# Mutating an antibody Fv against a Marinifilaceae RNA-binding protein

The target is an RNA-binding protein from Marinifilaceae, possibly a single domain of it: MRRSNTKKIDELIRQVLKENNLDGRLKEYELVNSWEKVIGKSVANATTEIYIRNRKLFVKVRSSVIRNELIMIREGLIRALNREAQANIIDDIVVR

The starting Fv, numbered sequentially along each chain: VH: EVQLVQSGAEVKKPGESLRISCKGSGYSFTDHSITWVRQMPGKGLEWMGRIDFLDSVTNYSPSFQGHVTISADKSISTAYLQWSSLKASDTAMYYCARSPFFILQRLDYWGQGTLVTVSS VL: DIQMTQSPSSLSASVGDRVTITCRASQSSLGIVNWYQQKPGKAPKLLIYATSRLQSGVPSRFSGSGSGTDFTLTISSLQPEDFATYYCQQVSFMGTLTFGQGTKVEIK

The predicted pose of the binder on its target:
């Protein structure tokens, strides 16, 4: 039945969007893409890994000086990055 | 011992070009940044811009963008501040300062200053 | 553009006094401030970085505190050598710096 197949496809599309949390992932993408704007080119160039998981921003940098700086400014950095994303995306930053 | 030594005082006329220098010694120049700070007579400190030597990236204050050029020669551990056309309002003391940090930008060592006088 | 406003612009105090200088940012950024001392005819000297960390070689009578947009430099017991102008400095987005207008401290 055509209406049954259309409803089934519609349900699958909604399920895919829900499972991927597309709106939330777009905001996570925006937050990560604002990294250089917030922190500057030098730190961004030294960043070897950056991603969000479980509302935490994971950042790996190749400089121990930069790592220690990021730790010292963690609270301010969380606020600045969420402000750029215009949403409360992360509540912690883990620096490696 | 960490030192930043600046070039000597300059007396210039409006429209002339000028390049002043800041030479670092006693530390790894490329692991740091150099910031230029203006202090007009009787006034406070103004950040002009900086060069980060990790990637040779420059950043300028909007007030100085297009008016000055910041550059460096890493082989001689020297940073430069340059004007293509001086104005009388450029009369000021100019400091260079370094930072061991790329984010906090704490200016832990300062040059002795270069006095630039621009008068007709 | 983040502006840094210091209070007071000047003050006079006696040796031994507790002195407090405040610095207010026009908007929040990374929430950190550095403090500098400048004596007449000399280059500035770093006192406090990252809001509250004492620079090596700086006497422990100097301390810093604050968060958000409001920051404080405190001199717990003013000494004759503390006659100077004090500047706060903030790091804003994209690694730009802004200084406060300065606070002149005079010893009575």
């Amino acid at each position: 039945m055509r209406r049954s197949n259309t409803k089934k496809i519609d349900e699958l599309i909604r399920q895919v969007l829900k499972e991927n949390n597309l709106d939330g992932r777009l905001k996570e993408y925006e937050l990560v893409n604002s990294w250089e704007k917030v922190i500057g080119k030098s730190v961004a160039n030294a960043t070897t890994e950056i991603y969000i998981r479980n509302r935490k921003l994971f950042v790996k940098v190749r400089s121990s000086v930069i790592r220690n700086e990021l730790i010292m400014i963690r609270e301010g950095l969380i606020r600045a990055l969420n402000r750029e994303a215009q949403a409360n995306i992360i509540d912690d930053i883990v620096v490696r | 011992e960490v030192q930043l030594v600046q070039s000597g005082a300059e007396v210039k006329k409006p429209g002339e070009s000028l390049r002043i220098s800041c030479k670092g010694s006693g530390y790894s120049f490329t692991d740091h940044s150099i910031t230029w700070v203006r202090q007009m007579p009787g006034k406070g400190l103004e950040w002009m811009g900086r060069i980060d030597f990790l990637d040779s990236v420059t950043n300028y204050s909007p007030s100085f963008q297009g008016h000055v050029t910041i550059s460096a020669d890493k082989s001689i551990s020297t940073a430069y501040l340059q004007w293509s056309s001086l104005k009388a309002s450029d009369t000021a003391m100019y400091y260079c300062a370094r930072s061991p940090f790329f984010i906090l930008q704490r200016l832990d060592y300062w040059g002795q200053g270069t006095l630039v006088t621009v008068s007709s | 553009d983040i502006q840094m406003t210091q209070s007071p612009s000047s003050l006079s105090a006696s040796v031994g006094d507790r002195v407090t200088i405040t610095c207010r940012a026009s908007q929040s950024s990374l929430g950190i401030v550095n403090w500098y001392q400048q004596k007449p005819g000399k280059a500035p000297k770093l006192l406090i970085y990252a809001t509250s960390r004492l620079q090596s070689g700086v006497p422990s009578r100097f301390s810093g505190s604050g968060s958000g947009t409001d920051f404080t430099l405190t001199i717990s017991s003013l000494q004759p050598e503390d006659f100077a102008t004090y500047y706060c400095q903030q790091v804003s987005f994209m690694g730009t710096l802004t200084f406060g207008q300065g606070t002149k401290v005079e010893i009575k």

Every structure and effect here comes from computer prediction, with nothing measured in the lab.

## Variant 1

Heavy Asp52 to Thr, heavy Asp55 to Glu and light Leu30 to Lys together weaken predicted binding. In the parent, the two CDR-H2 aspartates hydrogen-bond to target Ser42 and Asn45, and Leu30 rests against target Ile73. The variant cannot be placed reliably, so its contacts are unknown. Altered hydrogen-bond geometry or a charge beside Ile73 could be responsible. The starting design remains the parent.

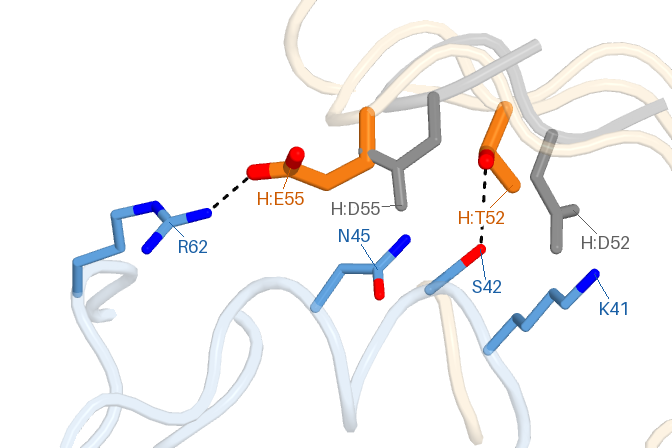
Heavy Asp52 to Thr and Asp55 to Glu near target Ser42 and Asn45, with old side chains gray, new ones orange and target residues blue. Dashes in these pictures mark polar contacts in a single prediction; the text counts only contacts that most of the models share.

## Variant 2

Heavy Phe101 to Tyr, heavy Leu104 to Tyr and light Ile32 to Ser are expected to hurt. The original residues cover target Glu69, Met72 and Ile73, and the variant has no dependable pose. All three mutations add a hydroxyl, which may suit this partly hydrophobic helix face poorly. They are dropped.

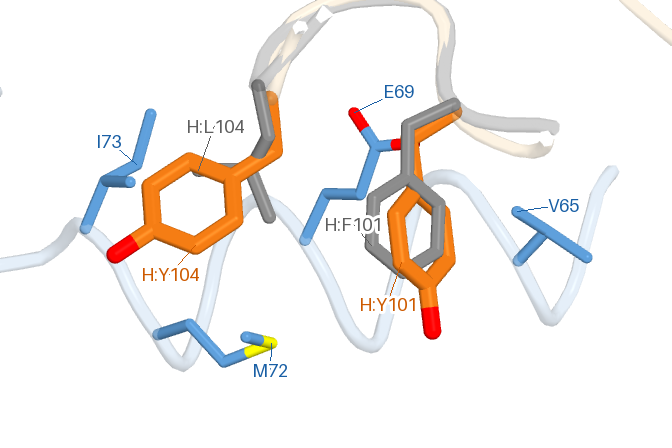
Heavy Leu104 to Tyr and Phe101 to Tyr beside target Glu69, Met72 and Ile73.

## Variant 3

With heavy Phe101 to His, light Leu30 to Phe and light Arg53 to Lys, predicted binding is stronger. Where Leu30 meets only target Ile73, the larger Phe30 also reaches Val38 and Leu77. His101 keeps target Glu69 but gives up Met72, which Lys53 contacts as the arginine does. Heavy Asp55 also gains a hydrogen bond to target Ser42.

Wider coverage of the hydrophobic patch is a plausible cause, though no mutation is tested alone. This variant becomes the parent.

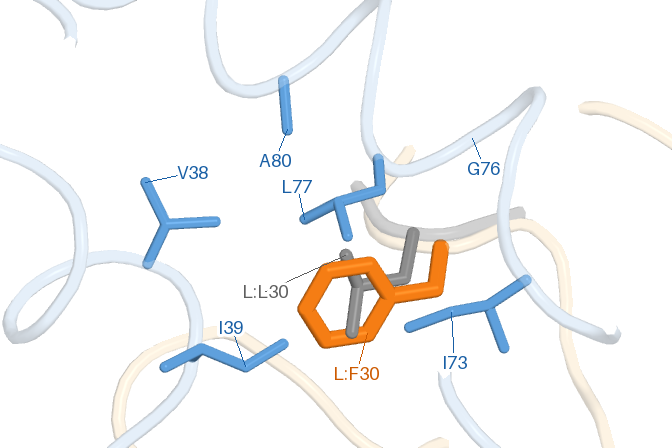
Light Leu30 to Phe among target Val38, Ile73 and Leu77.

## Variant 4

The calculation disfavors heavy Asp55 to Val, heavy Val57 to Gly and light Ser29 to Thr. Val55 touches target Ser42 and Ala46 but cannot make the aspartate's hydrogen bonds to Ser42 and Asn45. Gly57 has no side chain to lay against target Lys41, while light position 29 only grazes Gly76 either way. The CDR-H2 losses are the likelier cause, and the parent stays.

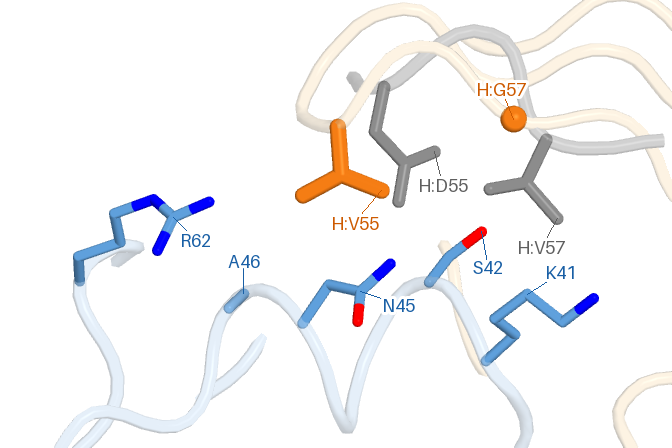
Heavy Asp55 to Val and Val57 to Gly near target Lys41, Ser42, Asn45 and Ala46.

## Variant 5

Heavy Asp55 to Leu, heavy His101 to Lys and light Gly95 to Asn are expected to hurt. Leu55 stays against target Ser42 without either hydrogen bond. Lys101 contacts target Glu69 but forms no salt bridge, and Asn95 adds a hydrogen bond to the backbone of target Ile39.

That gain may be outweighed by losses at position 55 and in the light chain, where Phe30 leaves target Val38, Lys53 leaves Met72, and Met94 loses its backbone bond to Lys37. The parent is kept.

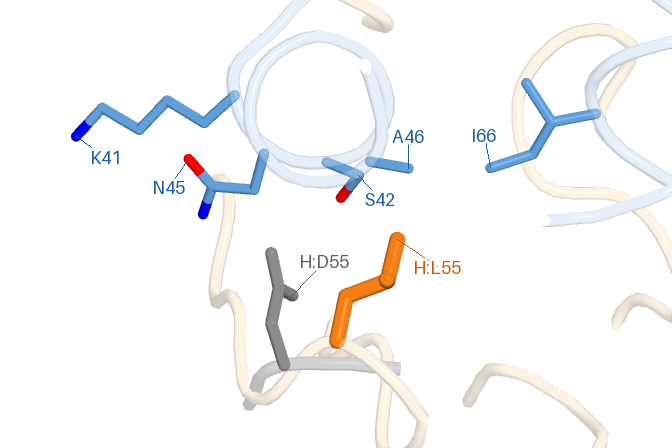
Heavy Asp55 to Leu beside target Ser42 and Asn45.

## Variant 6

Predicted binding is weaker after heavy Asp52 to Glu, heavy His101 to Tyr and light Ser28 to Tyr. The longer Glu52 loses the hydrogen bond to target Ser42, and Tyr101 no longer holds Glu69. Light Tyr28 reaches target Gly76 and Arg79, where the serine only brushes Arg83, but this peripheral gain apparently does not compensate. Nothing carries forward.

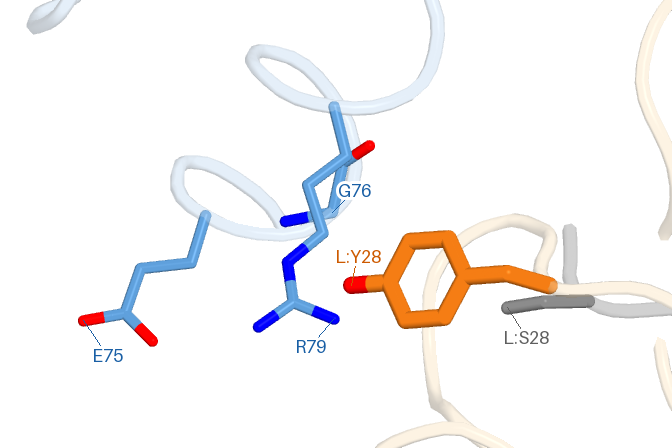
Light Ser28 to Tyr near target Gly76 and Arg79.

## Variant 7

Heavy Leu54 to Phe, heavy Phe102 to Met, light Ser28 to Arg and light Phe93 to Ala are disfavored by the calculation. Position 54 loses its already faint contacts. Met102 retains target Ile66 and the backbone bond to Glu69 but loses Val65. Ala93 is too small to span target Val38 and Ala80 as the ring does, and Arg28 brings a positive charge close to target Arg79. Lost packing and repulsion could both contribute, and the parent stands.

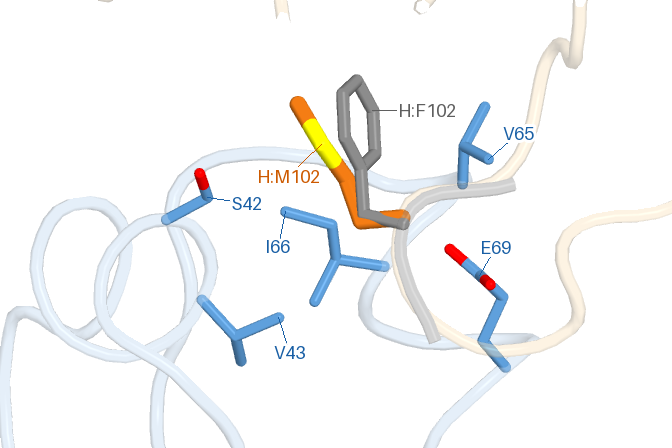
Heavy Phe102 to Met near target Val65, Ile66 and Glu69.

## Variant 8

Heavy Asp55 to Ser, light Ile32 to Leu and light Gly95 to Asp make predicted binding much weaker. Ser55 touches target Ser42 and Asn45 but hydrogen-bonds to neither. Leu32 nearly loses target Ile73, while Asp95 settles against Gly40.

Elsewhere, heavy Asp52 stops packing against target Ser42, light Phe30 leaves Val38, and heavy Leu104 loses its backbone bond to Glu69. Such scattered losses suggest a shift in the whole fit. The variant is discarded.

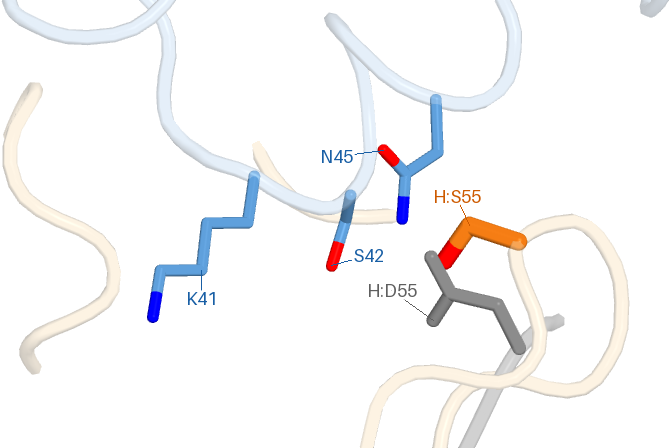
Heavy Asp55 to Ser beside target Ser42 and Asn45.

## Variant 9

Heavy Asp52 to Gln, heavy Leu54 to Glu and light Phe30 to Trp leave predicted binding about the same. Gln52 gives up the hydrogen bond to target Ser42, and Glu54 makes no lasting contact. Trp30 keeps target Ile73 and Leu77 and trades Val38 for Ile39 and Gly76. Light Phe93 also loses Val38, and light Met94 its backbone bond to Lys37. The broader ring may offset these losses, but the parent is unchanged.

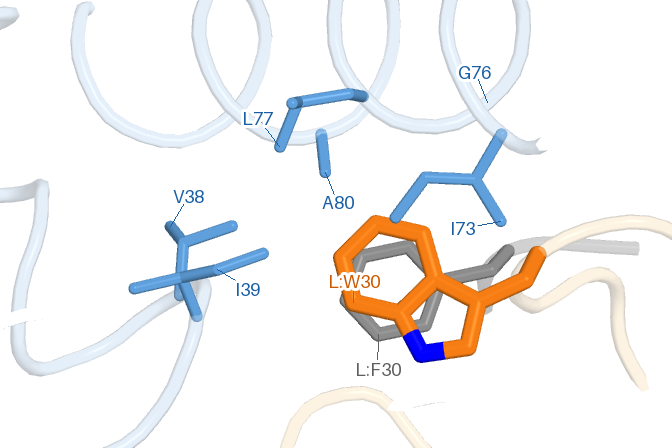
Light Phe30 to Trp among target Val38, Ile39, Ile73, Gly76 and Leu77.

## Variant 10

Heavy Asp52 to Phe, heavy Pro100 to Arg, heavy Phe102 to Leu and light Thr96 to Leu are expected to help. Phe52 lies against target Ser42 without a hydrogen bond, so that bond appears dispensable here. Leu102 exchanges target Val65 for Ser42 and Val43, keeping Ile66 and the backbone bond to Glu69. Arg100 takes up Val65, which the proline only skims. Light position 96 stays off the target, and light Phe93 loses Val38.

CDR-H3 may now fit the two target helices more closely, but credit cannot be divided. All four mutations enter the parent.

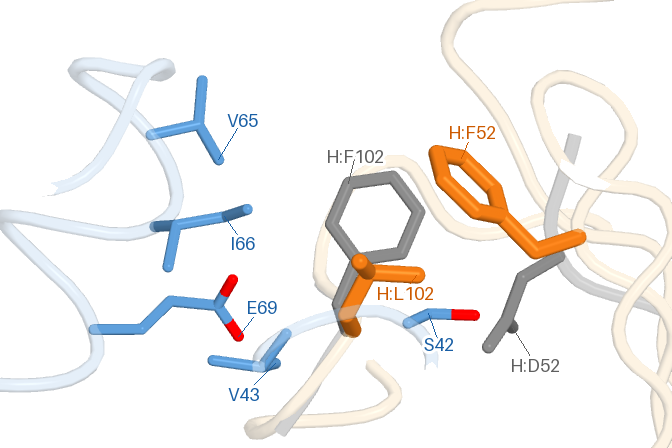
Heavy Phe102 to Leu and Asp52 to Phe near target Ser42, Val43, Val65 and Ile66.

## Variant 11

The calculation is essentially indifferent to heavy Leu54 to Lys, light Ser52 to Asn and light Val91 to Gly. None has a persistent target contact before or after, consistent with the neutral result. Light Phe93 regains target Val38 without evident benefit, and the parent is retained.

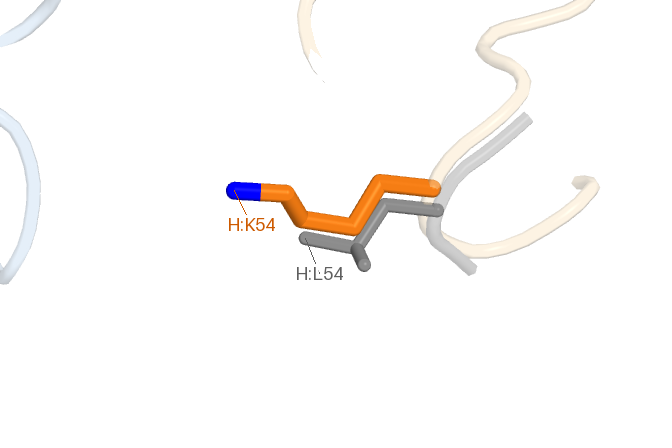
Heavy Leu54 to Lys, with no target residue close enough to draw.

## Variant 12

Heavy Leu102 to Gly, heavy Ile103 to Asn, heavy Leu104 to Arg and light Ser29 to Glu are strongly disfavored by the calculation. In the parent, Ile103 nestles among target Ile39, Val43, Leu70 and Ile73, and all three heavy residues bond to Glu69 through their backbones. Light Ser29 is marginal, near target Gly76 and Arg79. No reliable pose emerges, probably because CDR-H3 loses its hydrophobic tip. The parent stays.

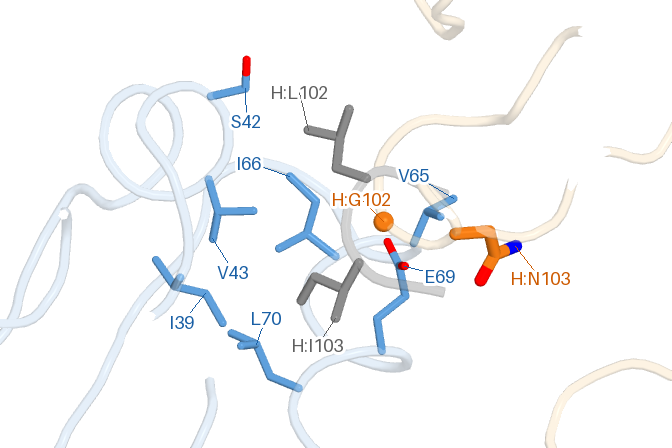
Heavy Ile103 to Asn and Leu102 to Gly, overlaid on the parent's pose, near target Ile39, Val43, Ile66, Glu69 and Leu70.

## Variant 13

Predicted binding is far weaker with heavy Asp55 to Thr, heavy Val57 to His, heavy His101 to Tyr and light Met94 to Tyr. In the parent these residues engage target Ser42 and Asn45, Lys41, Glu69, and Lys37 and Val38, respectively. The variant's placement is too uncertain to show what breaks, although Asp55 replacements and Tyr101 both recur in disfavored variants. None is adopted.

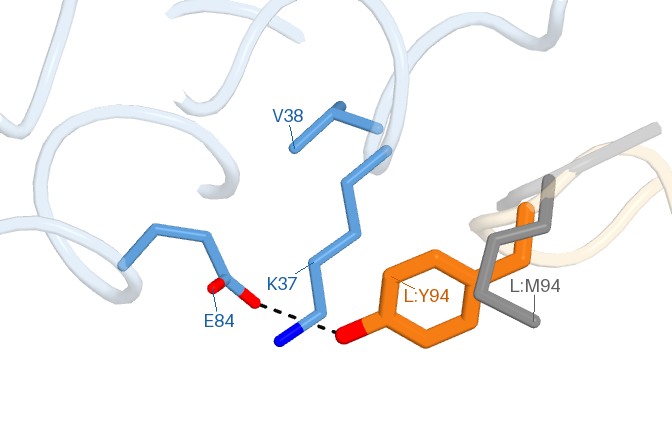
Light Met94 to Tyr beside target Lys37 and Val38.

## Variant 14

Heavy Asp55 to Asn, heavy Ile103 to Phe and heavy Leu104 to Met are expected to hurt badly. No trustworthy pose is found, even though both CDR-H3 positions remain hydrophobic. A rigid ring may not fit the isoleucine's pocket between target Val43 and Leu70. Asn55 also removes the charge from the group bonding to target Ser42 and Asn45, so the cause is unresolved. The parent is kept.

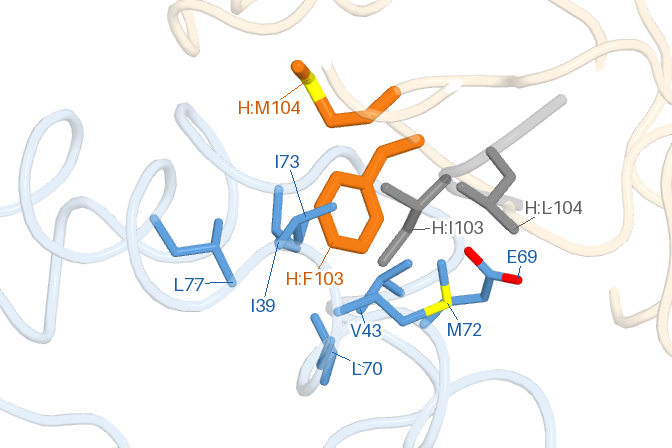
Heavy Ile103 to Phe and Leu104 to Met near target Val43, Glu69, Leu70, Met72 and Ile73.

## Variant 15

Heavy Phe29 to Val, light Ser52 to Asn and light Leu97 to Ser strengthen predicted binding. None of these positions holds a target contact before or after, so contacts do not explain the gain. An indirect effect on loop shape is possible. Light Asn52 also appears in the neutral variant 11, which leaves its role unclear. This variant becomes the parent.

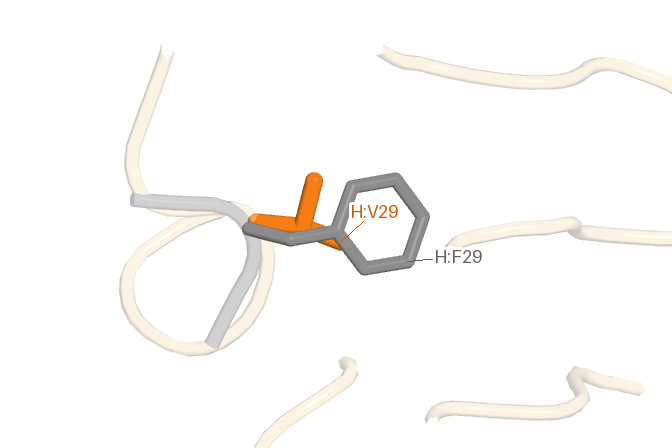
Heavy Phe29 to Val, with no target residue near enough to show.

## Variant 16

The calculation strongly disfavors heavy Leu102 to Tyr, heavy Ile103 to Arg and light Phe93 to Leu. In the parent, Leu102 meets target Ser42 and Val43, Ile103 fills the hydrophobic pocket, and Phe93 spans Val38 and Ala80. The variant cannot be positioned with confidence. Putting a long, charged arginine in that pocket is a likely problem, though the other mutations may contribute. The parent stands.

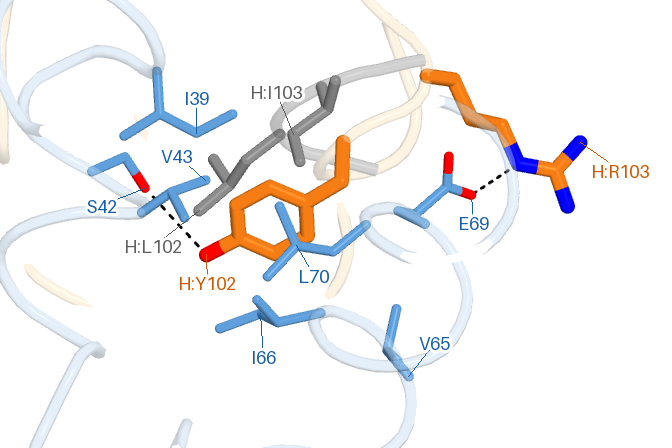
Heavy Leu102 to Tyr and Ile103 to Arg near target Ile39, Val43, Glu69 and Leu70.

## The resulting design

Variant 15 is the best overall, with a confidently modelled interface and far stronger predicted binding than the start. It combines the mutations of variants 3, 10 and 15.

Its sequence is: VH: EVQLVQSGAEVKKPGESLRISCKGSGYSVTDHSITWVRQMPGKGLEWMGRIFFLDSVTNYSPSFQGHVTISADKSISTAYLQWSSLKASDTAMYYCARSRHLILQRLDYWGQGTLVTVSS VL: DIQMTQSPSSLSASVGDRVTITCRASQSSFGIVNWYQQKPGKAPKLLIYATNKLQSGVPSRFSGSGSGTDFTLTISSLQPEDFATYYCQQVSFMGLSTFGQGTKVEIK

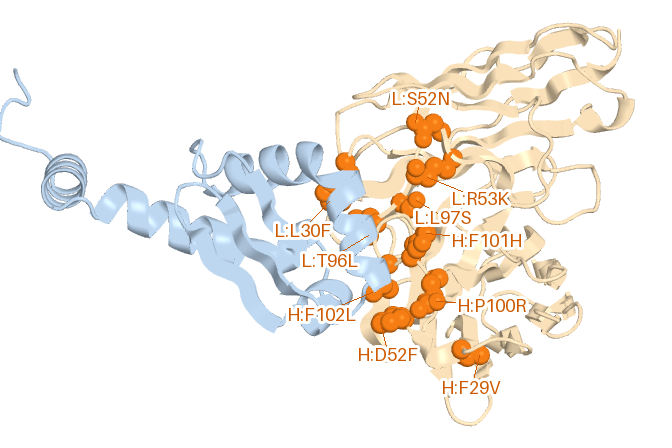
The final complex, with the target pale blue, the binder pale orange and side chains that differ from the start as orange spheres.

## What this target wants

Mutations always come in groups, so these preferences are inferences. The predictions favor a compact hydrophobic CDR-H3 tip. Heavy Ile103 sits among target Ile39, Val43, Leu70 and Ile73, flanked by leucines at 102 and 104, and all three backbones hydrogen-bond to Glu69. Heavy Arg100 covers target Val65, and His101 meets Glu69.

On the light chain, the predictions favor an aromatic at 30 over target Ile73 and Leu77, with Phe carried forward and Trp apparently tolerated. Ile32 adds to the Ile73 contact, Phe93 spans target Val38 and Ala80, Lys53 meets Met72, and Met94 makes a backbone bond to Val38.

In CDR-H2, they favor Asp55 hydrogen-bonding to target Ser42 and Asn45, as every variant replacing it fares worse. Heavy Val57 rests against target Lys41, and Phe52 can meet Ser42 through packing alone.

Changes to avoid, on these predictions, are polar, charged or aromatic replacements for heavy Ile103, Tyr at heavy 101, smaller residues at light 93 and positive charge beside target Arg79.